The target is BN491_01312, a UPF0102 protein from Eubacteriales, and the sequence used here may be one domain of it. The binding site spans a helical face and neighbouring strands, where leucines and other hydrophobic side chains lie beside several arginines.

Target sequence: MERLNIENGSKQQRIGARGERLARLYLRLHGYRILQRNYRVAHKEIDIIAKKGSTVAFVEVKTALDSKELPPMLRVGSAKRANMAYAAKYFAANYRQKAVYYRFDIIEVILSEHKIRHIENAFTI

The binder is a nanobody of 119 residues, starting from this sequence: QVQLVESGGGLVQAGGSLRLSCAASGIIYIFEAYGWYRQAPGKERELVAGIQIFIGTTYYADSVKGRFTISRDNAKNTVYLQMNSLKPEDTAVYYCAALSVDESDDDYWGQGTQVTVSS

Predicted starting complex, target first:
Amino acid sequence: MERLNIENGSKQQRIGARGERLARLYLRLHGYRILQRNYRVAHKEIDIIAKKGSTVAFVEVKTALDSKELPPMLRVGSAKRANMAYAAKYFAANYRQKAVYYRFDIIEVILSEHKIRHIENAFTI
Amino acid sequence: QVQLVESGGGLVQAGGSLRLSCAASGIIYIFEAYGWYRQAPGKERELVAGIQIFIGTTYYADSVKGRFTISRDNAKNTVYLQMNSLKPEDTAVYYCAALSVDESDDDYWGQGTQVTVSS
């Protein structure tokens, strides 16, 4: 188990990738359509862009092996918020649909506890 | 190879009940979720009920909440949809889907089973 991480990439990359896949399934099963994954503009990234009804959510996925590694009540730092806002504004300019609302969400995935927590409107710009 | 076979559809009067079954065979351990979808004539396919294995919880569309129940029998590799208090608006082809977390993005779908609810 531990030796696989050296040959197939870092353990943290594999944990993050699984968390993102689980978050996408969670969103799909909650009525979202996935519009983009790993959306990048000028080296700035949004993990998931998803739509439900008239709302488009820009989602940051935070994955940890257990809850001690993930401080769920911490705000997303100002630099990360600025990066997401930049990419989100670019997406919104090209999406151009009337009556669409935009928000920023966090999905927390705790692998050892088999838990997913979706925090809608986790921050504003 | 993965196969999903739905059964249990048919004609029923409003207020009646049906139980749909979805038997999965093949390489099924790669799936993290199962869902029941339906498609009425002239409408888009919609998720009706789902179960995510990782968190062990279920999802229901608002239109069926309290009337439909999704369940899974791991030993038989079978997913069920118990449909109670059926309405004419529930008339559709019902599809079972198996949702994978691998990078292929391919979901697996059954061929569908018709449910018709007469008034």
């Amino acid at each position: 188990m531990e030796r696989l991480n050296i040959e197939n990439g870092s353990k943290q990359q594999r944990i993050g990738a699984r968390g993102e896949r689980l978050a996408r399934l969670y969103l799909r099963l909650h009525g979202y359509r996935i519009l983009q994954r790993n959306y990048r503009v000028a080296h700035k990234e949004i993990d998931i862009i998803a739509k439900k009804g008239s709302t488009v959510a820009f989602v940051e996925v935070k994955t940890a092996l257990d809850s001690k590694e993930l401080p769920p009540m911490l705000r997303v730092g100002s630099a990360k918020r600025a990066n997401m806002a930049y990419a989100a504004k670019y997406f919104a300019a090209n999406y151009r649909q009337k009556a669409v609302y935009y928000r920023f969400d966090i999905i927390e995935v705790i692998l050892s506890e088999h838990k997913i927590r979706h925090i809608e409107n986790a921050f504003t710009i | 190879q993965v196969q999903l076979v739905e059964s249990g559809g048919g004609l029923v009067q409003a207020g009646g009940s049906l139980r749909l079954s979805c038997a999965a065979s093949g390489i099924i351990y790669i799936f993290e979720a199962y869902g029941w979808y339906r498609q009425a004539p002239g409408k888009e396919r919609e998720l009706v009920a789902g179960i995510q294995i990782f968190i062990g919880t279920t999802y229901y569309a608002d239109s069926v909440k309290g009337r439909f129940t999704i369940s899974r029998d791991n030993a038989k590799n079978t997913v069920y949809l118990q449909m109670n208090s059926l309405k004419p608006e529930d008339t559709a082809v019902y599809y079972c889907a198996a949702l994978s977390v691998d990078e292929s993005d391919d979901d697996y779908w059954g061929q569908g089973t018709q449910v018709t609810v007469s008034s």

Every structure and binding effect described here is inferred by computation, and none has been measured. Numbering runs sequentially along each chain and follows no antibody scheme.

In the starting model, the binder's CDR2 loop lays Q52, F54, I55 and Y59 against the largely hydrophobic part of the site. CDR3 adds L99, V101 and three acidic residues that pair with target arginines, while E32 of CDR1 and framework L47 also make contact. Each round compares one mutation with the reference, meaning the best design so far.

## Round 1: E32Y

E32Y, in CDR1, is predicted to be harmful. In the reference, E32 forms a salt bridge with target R18 and rests against target L25. With tyrosine there, the binder cannot be placed reliably. Loss of the charge or the bulk of the ring could be responsible, and the starting design remains the reference.

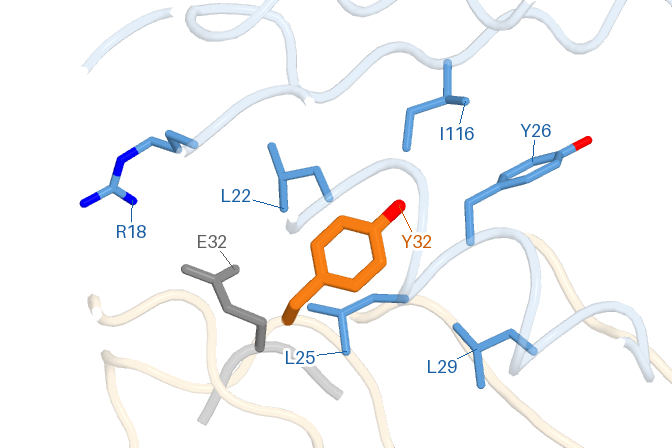
E32Y near target R18, L22, L25 and Y26, with the old side chain in gray, the new one in orange and target residues in blue. In every panel, a dashed line is a polar contact in that particular model; a bond that most other predictions lack is treated as absent in the text.

## Round 2: D105E

D105E, in CDR3, comes out ahead in the prediction. The aspartate pairs only with target R37. Glutamate, one methylene longer, keeps that salt bridge, adds another with target R24 and lies against target R21. The extra reach probably lets the same charge serve the arginine cluster better, even though binder L99 loses contact with target R28. D105E is carried forward.

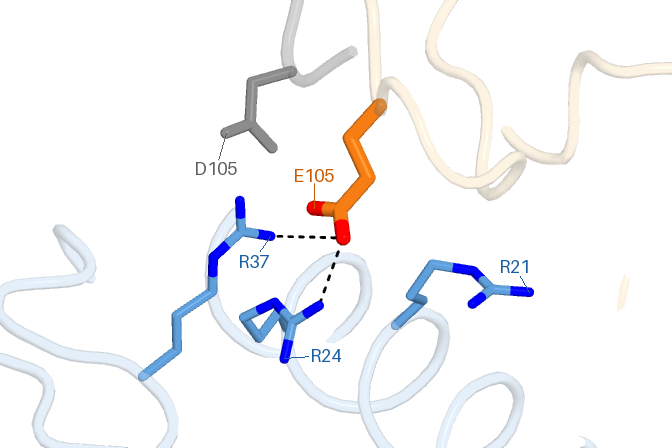
D105E with target R21, R24 and R37.

## Round 3: I55D

The CDR2 mutation I55D gives a much poorer predicted binder. I55 nestles against target Y26, K115 and I116, whereas the aspartate variant has no dependable bound position. A nearby lysine might seem to invite an acid, but lysine also offers a long hydrocarbon stem. The likely problem is a charge placed where nonpolar contact is needed, and I55 stays.

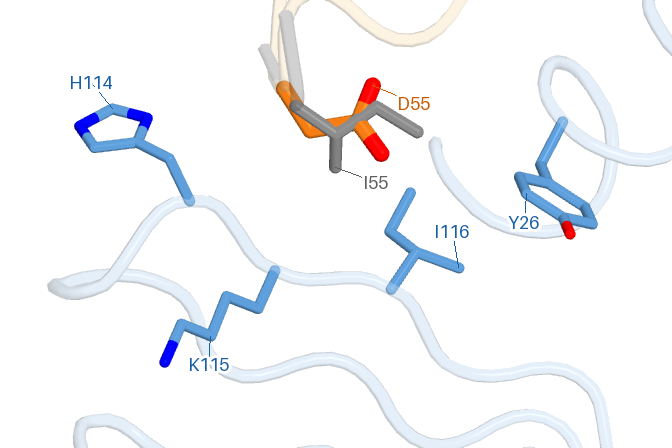
I55D beside target Y26, H114, K115 and I116.

## Round 4: A33S

A33S, in CDR1, falls far behind in the prediction. The alanine methyl group touches target L25 in the reference, and with serine the modelled complex becomes uncertain. Serine adds only a hydroxyl, so the size of the penalty suggests a tight, nonpolar spot with little room or no hydrogen-bond partner for it. The mutation is dropped.

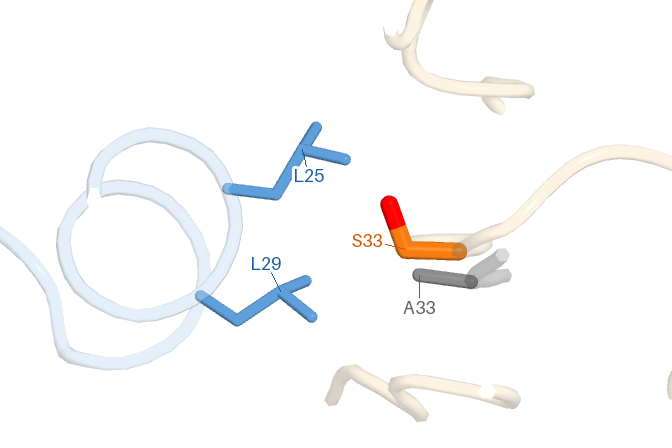
A33S next to target L25 and L29.

## Round 5: Y59K

Y59K, in CDR2, makes a poorer predicted binder. The tyrosine lies against target L29 and H30, while lysine only grazes L29.

The interface also shifts elsewhere. Binder Q52 gains contact with target L25, the backbone of binder S100 hydrogen-bonds to target R28, and binder D102 pairs with target R37. Meanwhile, binder L47 and L99 lose target L29 and L25 respectively, and binder V101 loses its backbone hydrogen bond to target R21. The new contacts apparently do not make up for the old ones, and Y59 is retained.

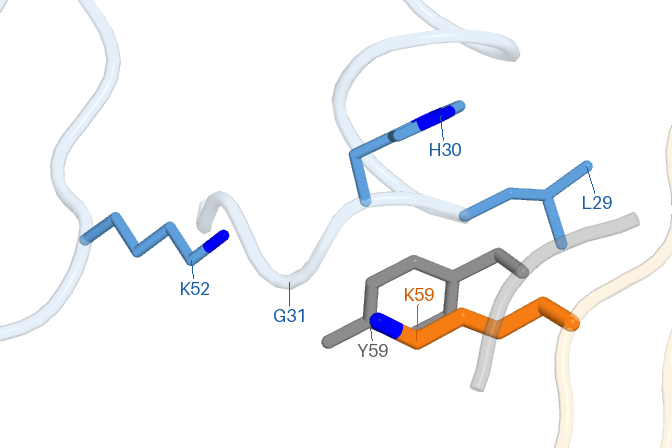
Y59K with target L29, H30, G31 and K52.

## Round 6: Y59L

At the same position, Y59L is predicted to be very harmful. The tyrosine's contacts with target L29 and H30 give way to a model with no settled binding arrangement. Since leucine fares worse than lysine, hydrophobicity alone seems insufficient. Both results fit a need for tyrosine's reach and flat ring, so the reference stands.

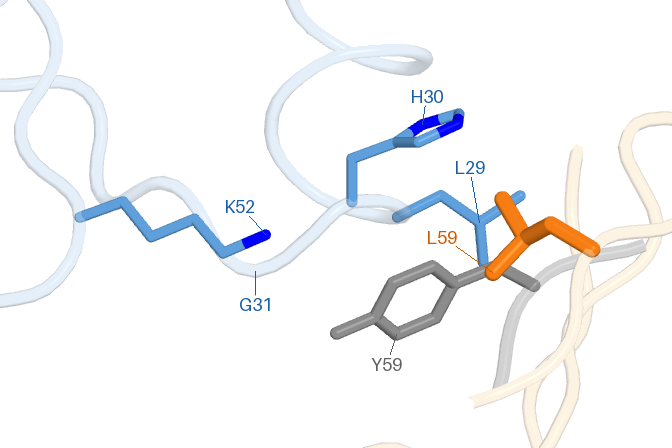
Y59L near target L29, H30, G31 and K52.

## Round 7: F54Q

With F54Q in CDR2, the design comes out far behind in the prediction. F54 sits among target L22, V109, L111, H114 and I116, and its backbone hydrogen-bonds to H114. The ring thus touches both the helix and the strands. The glutamine variant cannot be positioned with confidence, plausibly because a flexible polar amide fills this hydrophobic pocket badly. F54 is kept.

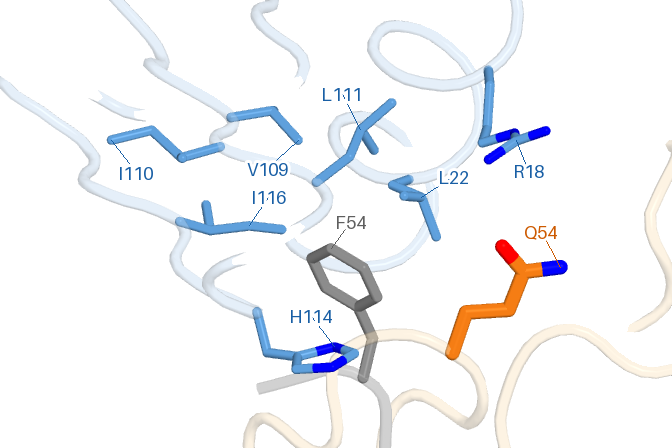
F54Q among target L22, V109, L111, H114 and I116.

## Round 8: E105Q

E105Q, in CDR3, is predicted to be harmful. Glutamate bridges target R24 and R37 and leans on R21, but the similarly sized glutamine holds no lasting contact. Binder E103 takes over both salt bridges, and binder Q52 gains a hydrogen bond to the backbone of target L22. However, binder V101 loses its hydrogen bond to target R21 and its contacts with L22 and L25. The charge at 105 may therefore help to position the whole loop, and E105 stays.

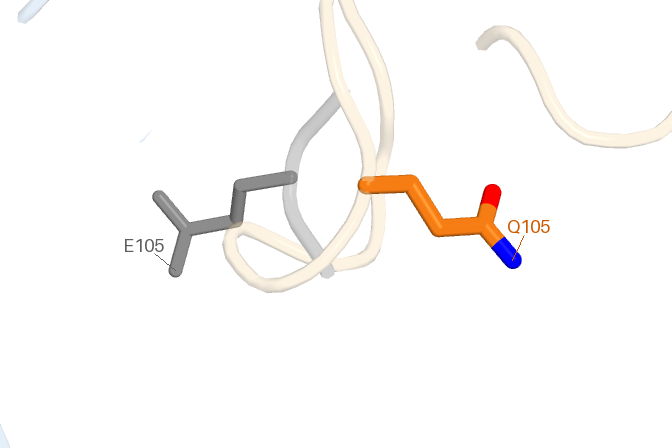
E105Q with the old binder laid onto the new pose and no target residue close enough to be drawn.

## Round 9: D107Y

The CDR3 variant D107Y is a much poorer predicted binder. D107 forms a salt bridge with target R28, and replacing it leaves no trustworthy model of the complex. Aromatic rings can stack against arginine, but here a compact negative group appears to be the better partner. The reference is unchanged.

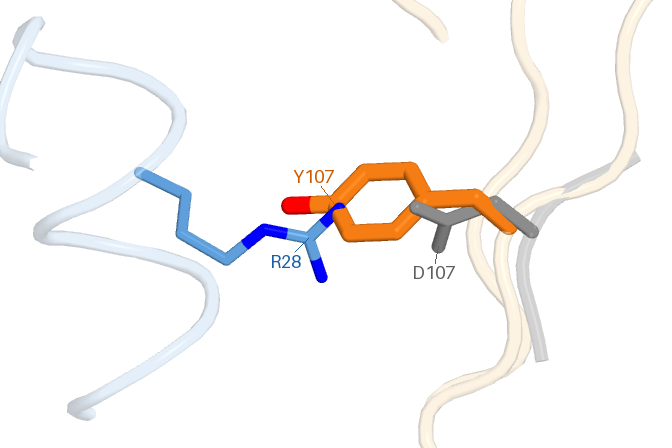
D107Y and target R28, with the variant laid onto the earlier design's pose.

## Round 10: L99E

L99E, also in CDR3, is predicted to be strongly harmful. L99 covers target L25 and L29, while the glutamate variant finds no well-defined placement. Although the site is rich in arginine, this position faces leucines, where an acid would probably shed its surrounding water for little return. L99 is retained.

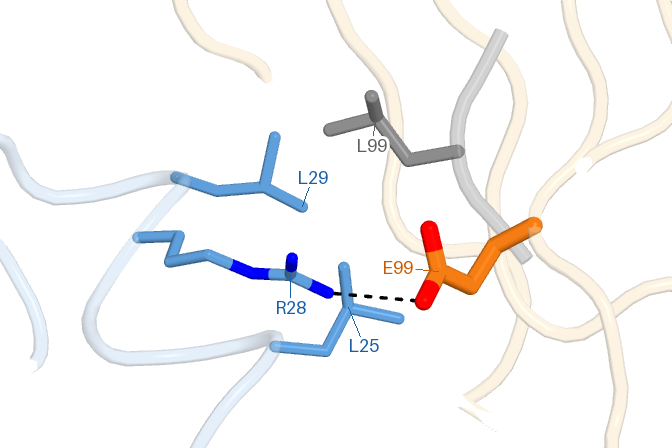
L99E beside target L25, R28 and L29.

## Round 11: F54L

F54L, in CDR2, lands far behind the reference in the prediction. Phenylalanine contacts target L22, V109, L111, H114 and I116, and with leucine the binder's position is again uncertain. Leucine preserves the nonpolar character but is smaller and branched. Taken with F54Q, this suggests that the pocket needs the ring's size and shape, so F54 remains.

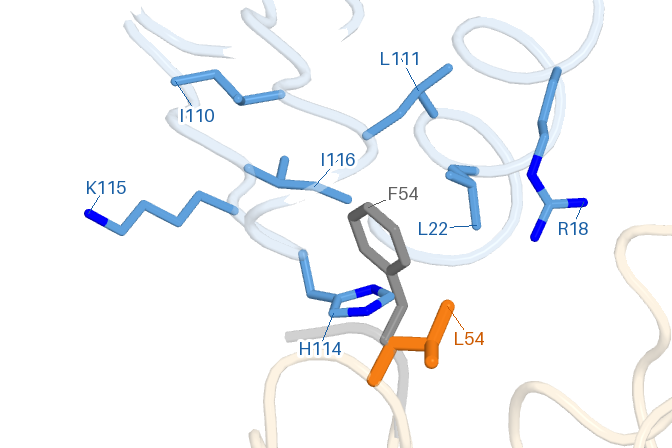
F54L among target L22, L111, H114 and I116.

## Round 12: A33G

A33G, in CDR1, is predicted to be helpful. Alanine sits against target L25, whereas glycine only brushes L25 and L29. The gains appear elsewhere: binder Q52 now contacts target L25 and hydrogen-bonds to the backbone of target L22, although binder E105 stops touching target R21.

Removing the methyl group may let nearby residues settle against the helix, through extra room or backbone freedom. That reading also fits the large penalty for the bulkier serine. A33G joins D105E in the reference.

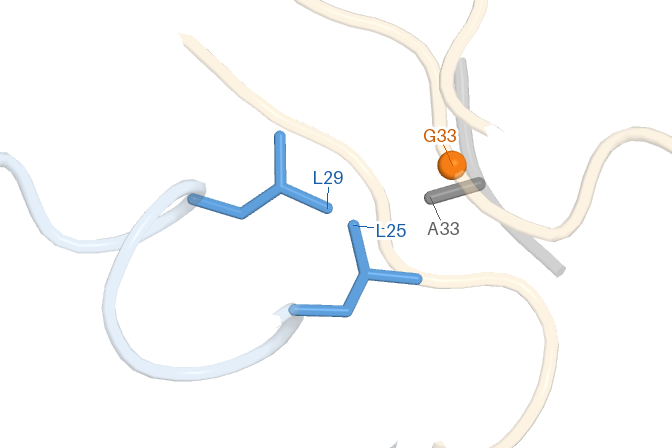
A33G next to target L25 and L29.

## Round 13: Q52F

Q52F, in CDR2, is predicted to be harmless, with no clear gain. Glutamine touches target L25, Y26 and L29 and hydrogen-bonds to the backbone of L22. Phenylalanine gives up the hydrogen bond, keeps the other contacts and adds nonpolar contact with target L22 and I116. The broader packing seems roughly to repay the lost bond, and the reference keeps Q52.

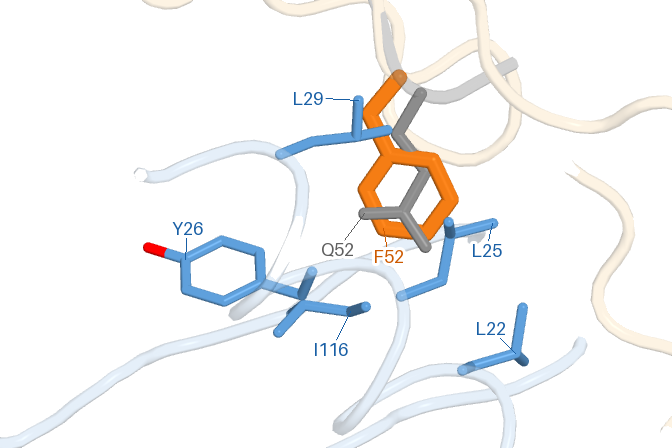
Q52F with target L22, L25, Y26, L29 and I116.

## Round 14: D107E

D107E, in CDR3, yields a better predicted binder. Both acids form a salt bridge with target R28. Elsewhere, binder E105 regains contact with target R21, and binder E32 loses its salt bridge with target R18. A longer side chain may ease the geometry of the R28 pair, but the contacts do not clearly explain the gain. D107E is carried forward with A33G and D105E.

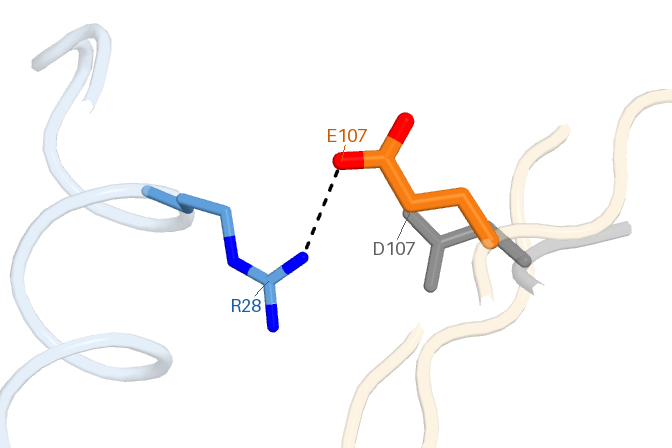
D107E with target R28.

## Round 15: G50L

G50L, in CDR2, is predicted to be very harmful. G50 makes only glancing contact with target L29, and the leucine variant has no reliable bound arrangement. A glycine beside a hydrophobic residue can look like a gap to fill. Here it more likely provides clearance for the target or for neighbouring binder side chains, and it is kept.

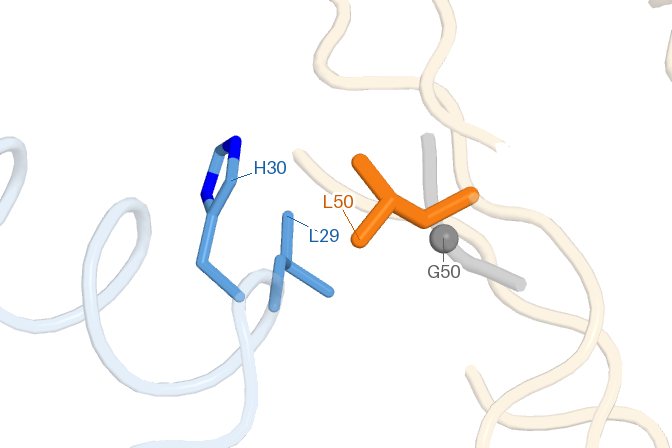
G50L near target L29 and H30.

## Round 16: E105S

The CDR3 mutation E105S comes out behind in the prediction. Serine loses the salt bridges to target R24 and R37 and the contact with R21, and merely skims R28. Binder V101 also loses contact with target L22. Alongside the aspartate and glutamine results, this suggests that position 105 benefits from both charge and length. Glutamate stays.

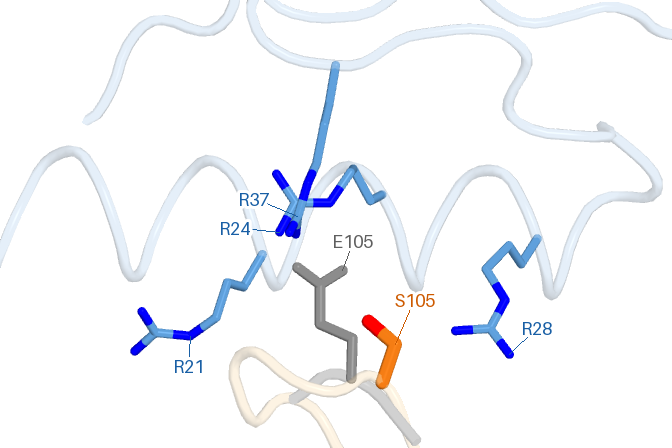
E105S with target R21, R24, R28 and R37.

## Round 17: I53L

I53L, in CDR2, comes out level in the prediction. Neither isoleucine nor leucine keeps a persistent contact with the target, although binder Q52 and F54 on either side both do. A conservative swap in a side chain that does not engage the target presumably changes little. The reference retains I53.

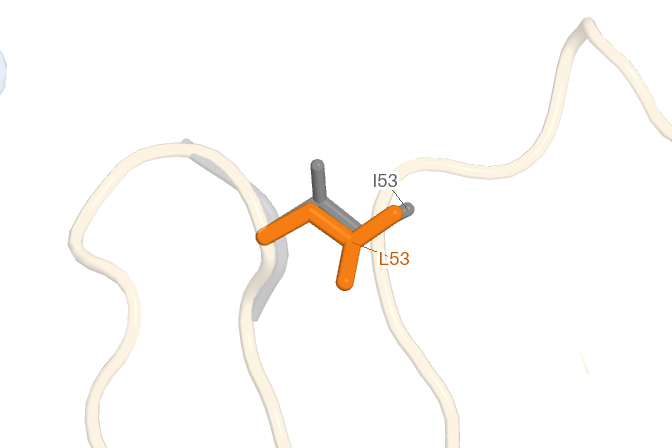
I53L, with no target residue near enough to be drawn.

## Round 18: Q52F

Q52F, now tried on the reference containing D107E, is again predicted to be harmless without being helpful. As before, the ring trades the hydrogen bond to the backbone of target L22 for packing against L22 and I116, while still touching L25, Y26 and L29. The balance appears unaffected by the change in CDR3, and Q52 is kept.

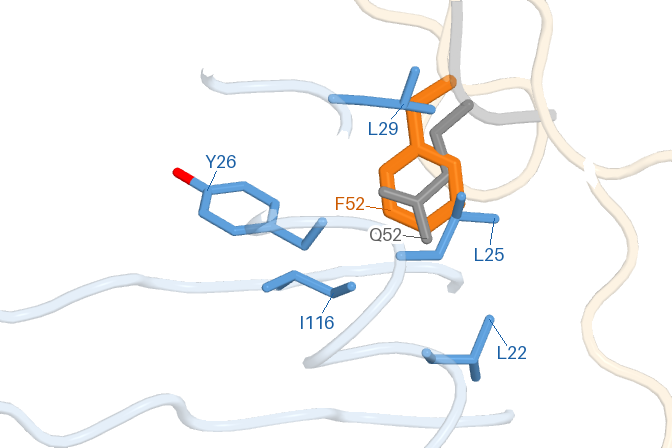
Q52F beside target L22, L25, Y26, L29 and I116.

## The final design and what the target wants

The best design is A33G+D105E+D107E. It is a far better predicted binder than the starting nanobody, and its interface is modelled with confidence.

Final sequence: QVQLVESGGGLVQAGGSLRLSCAASGIIYIFEGYGWYRQAPGKERELVAGIQIFIGTTYYADSVKGRFTISRDNAKNTVYLQMNSLKPEDTAVYYCAALSVDESEDEYWGQGTQVTVSS

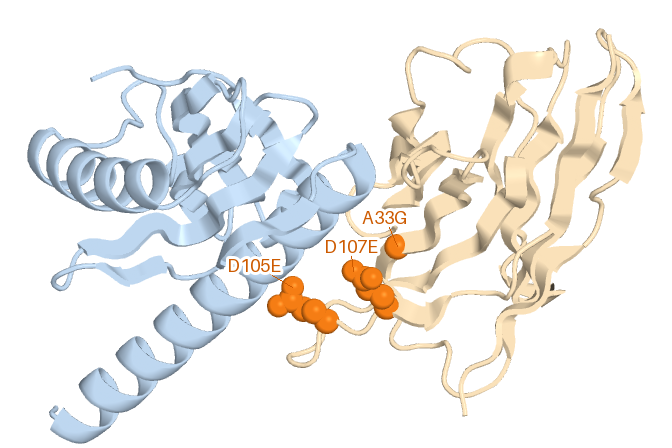
The whole final complex, with the target in pale blue, the binder in pale orange and the mutated positions of A33G+D105E+D107E as orange spheres.

The predictions favor a binder that covers the target's hydrophobic surface with well-fitted side chains. Binder F54 occupies the pocket between helix and strands, I55 meets target Y26 and I116, Y59 lies over target L29 and H30, and L99 covers target L25 and L29. The polar or charged replacements tried at these positions are all predicted to be harmful, and leucine substitutes for neither aromatic ring.

Facing the arginines, the predictions favor long acidic side chains: binder E105 for target R24 and R37, and binder E107 for target R28. Glutamate comes out ahead of aspartate at both positions, and the neutral replacements tried fall behind their references. Glutamate is also preferred to tyrosine at binder position 32.

Binder position 52 accepts glutamine or phenylalanine, and position 53 accepts isoleucine or leucine. At positions 33 and 50, close to the leucines of the target helix, the predictions favor glycine and argue against added bulk.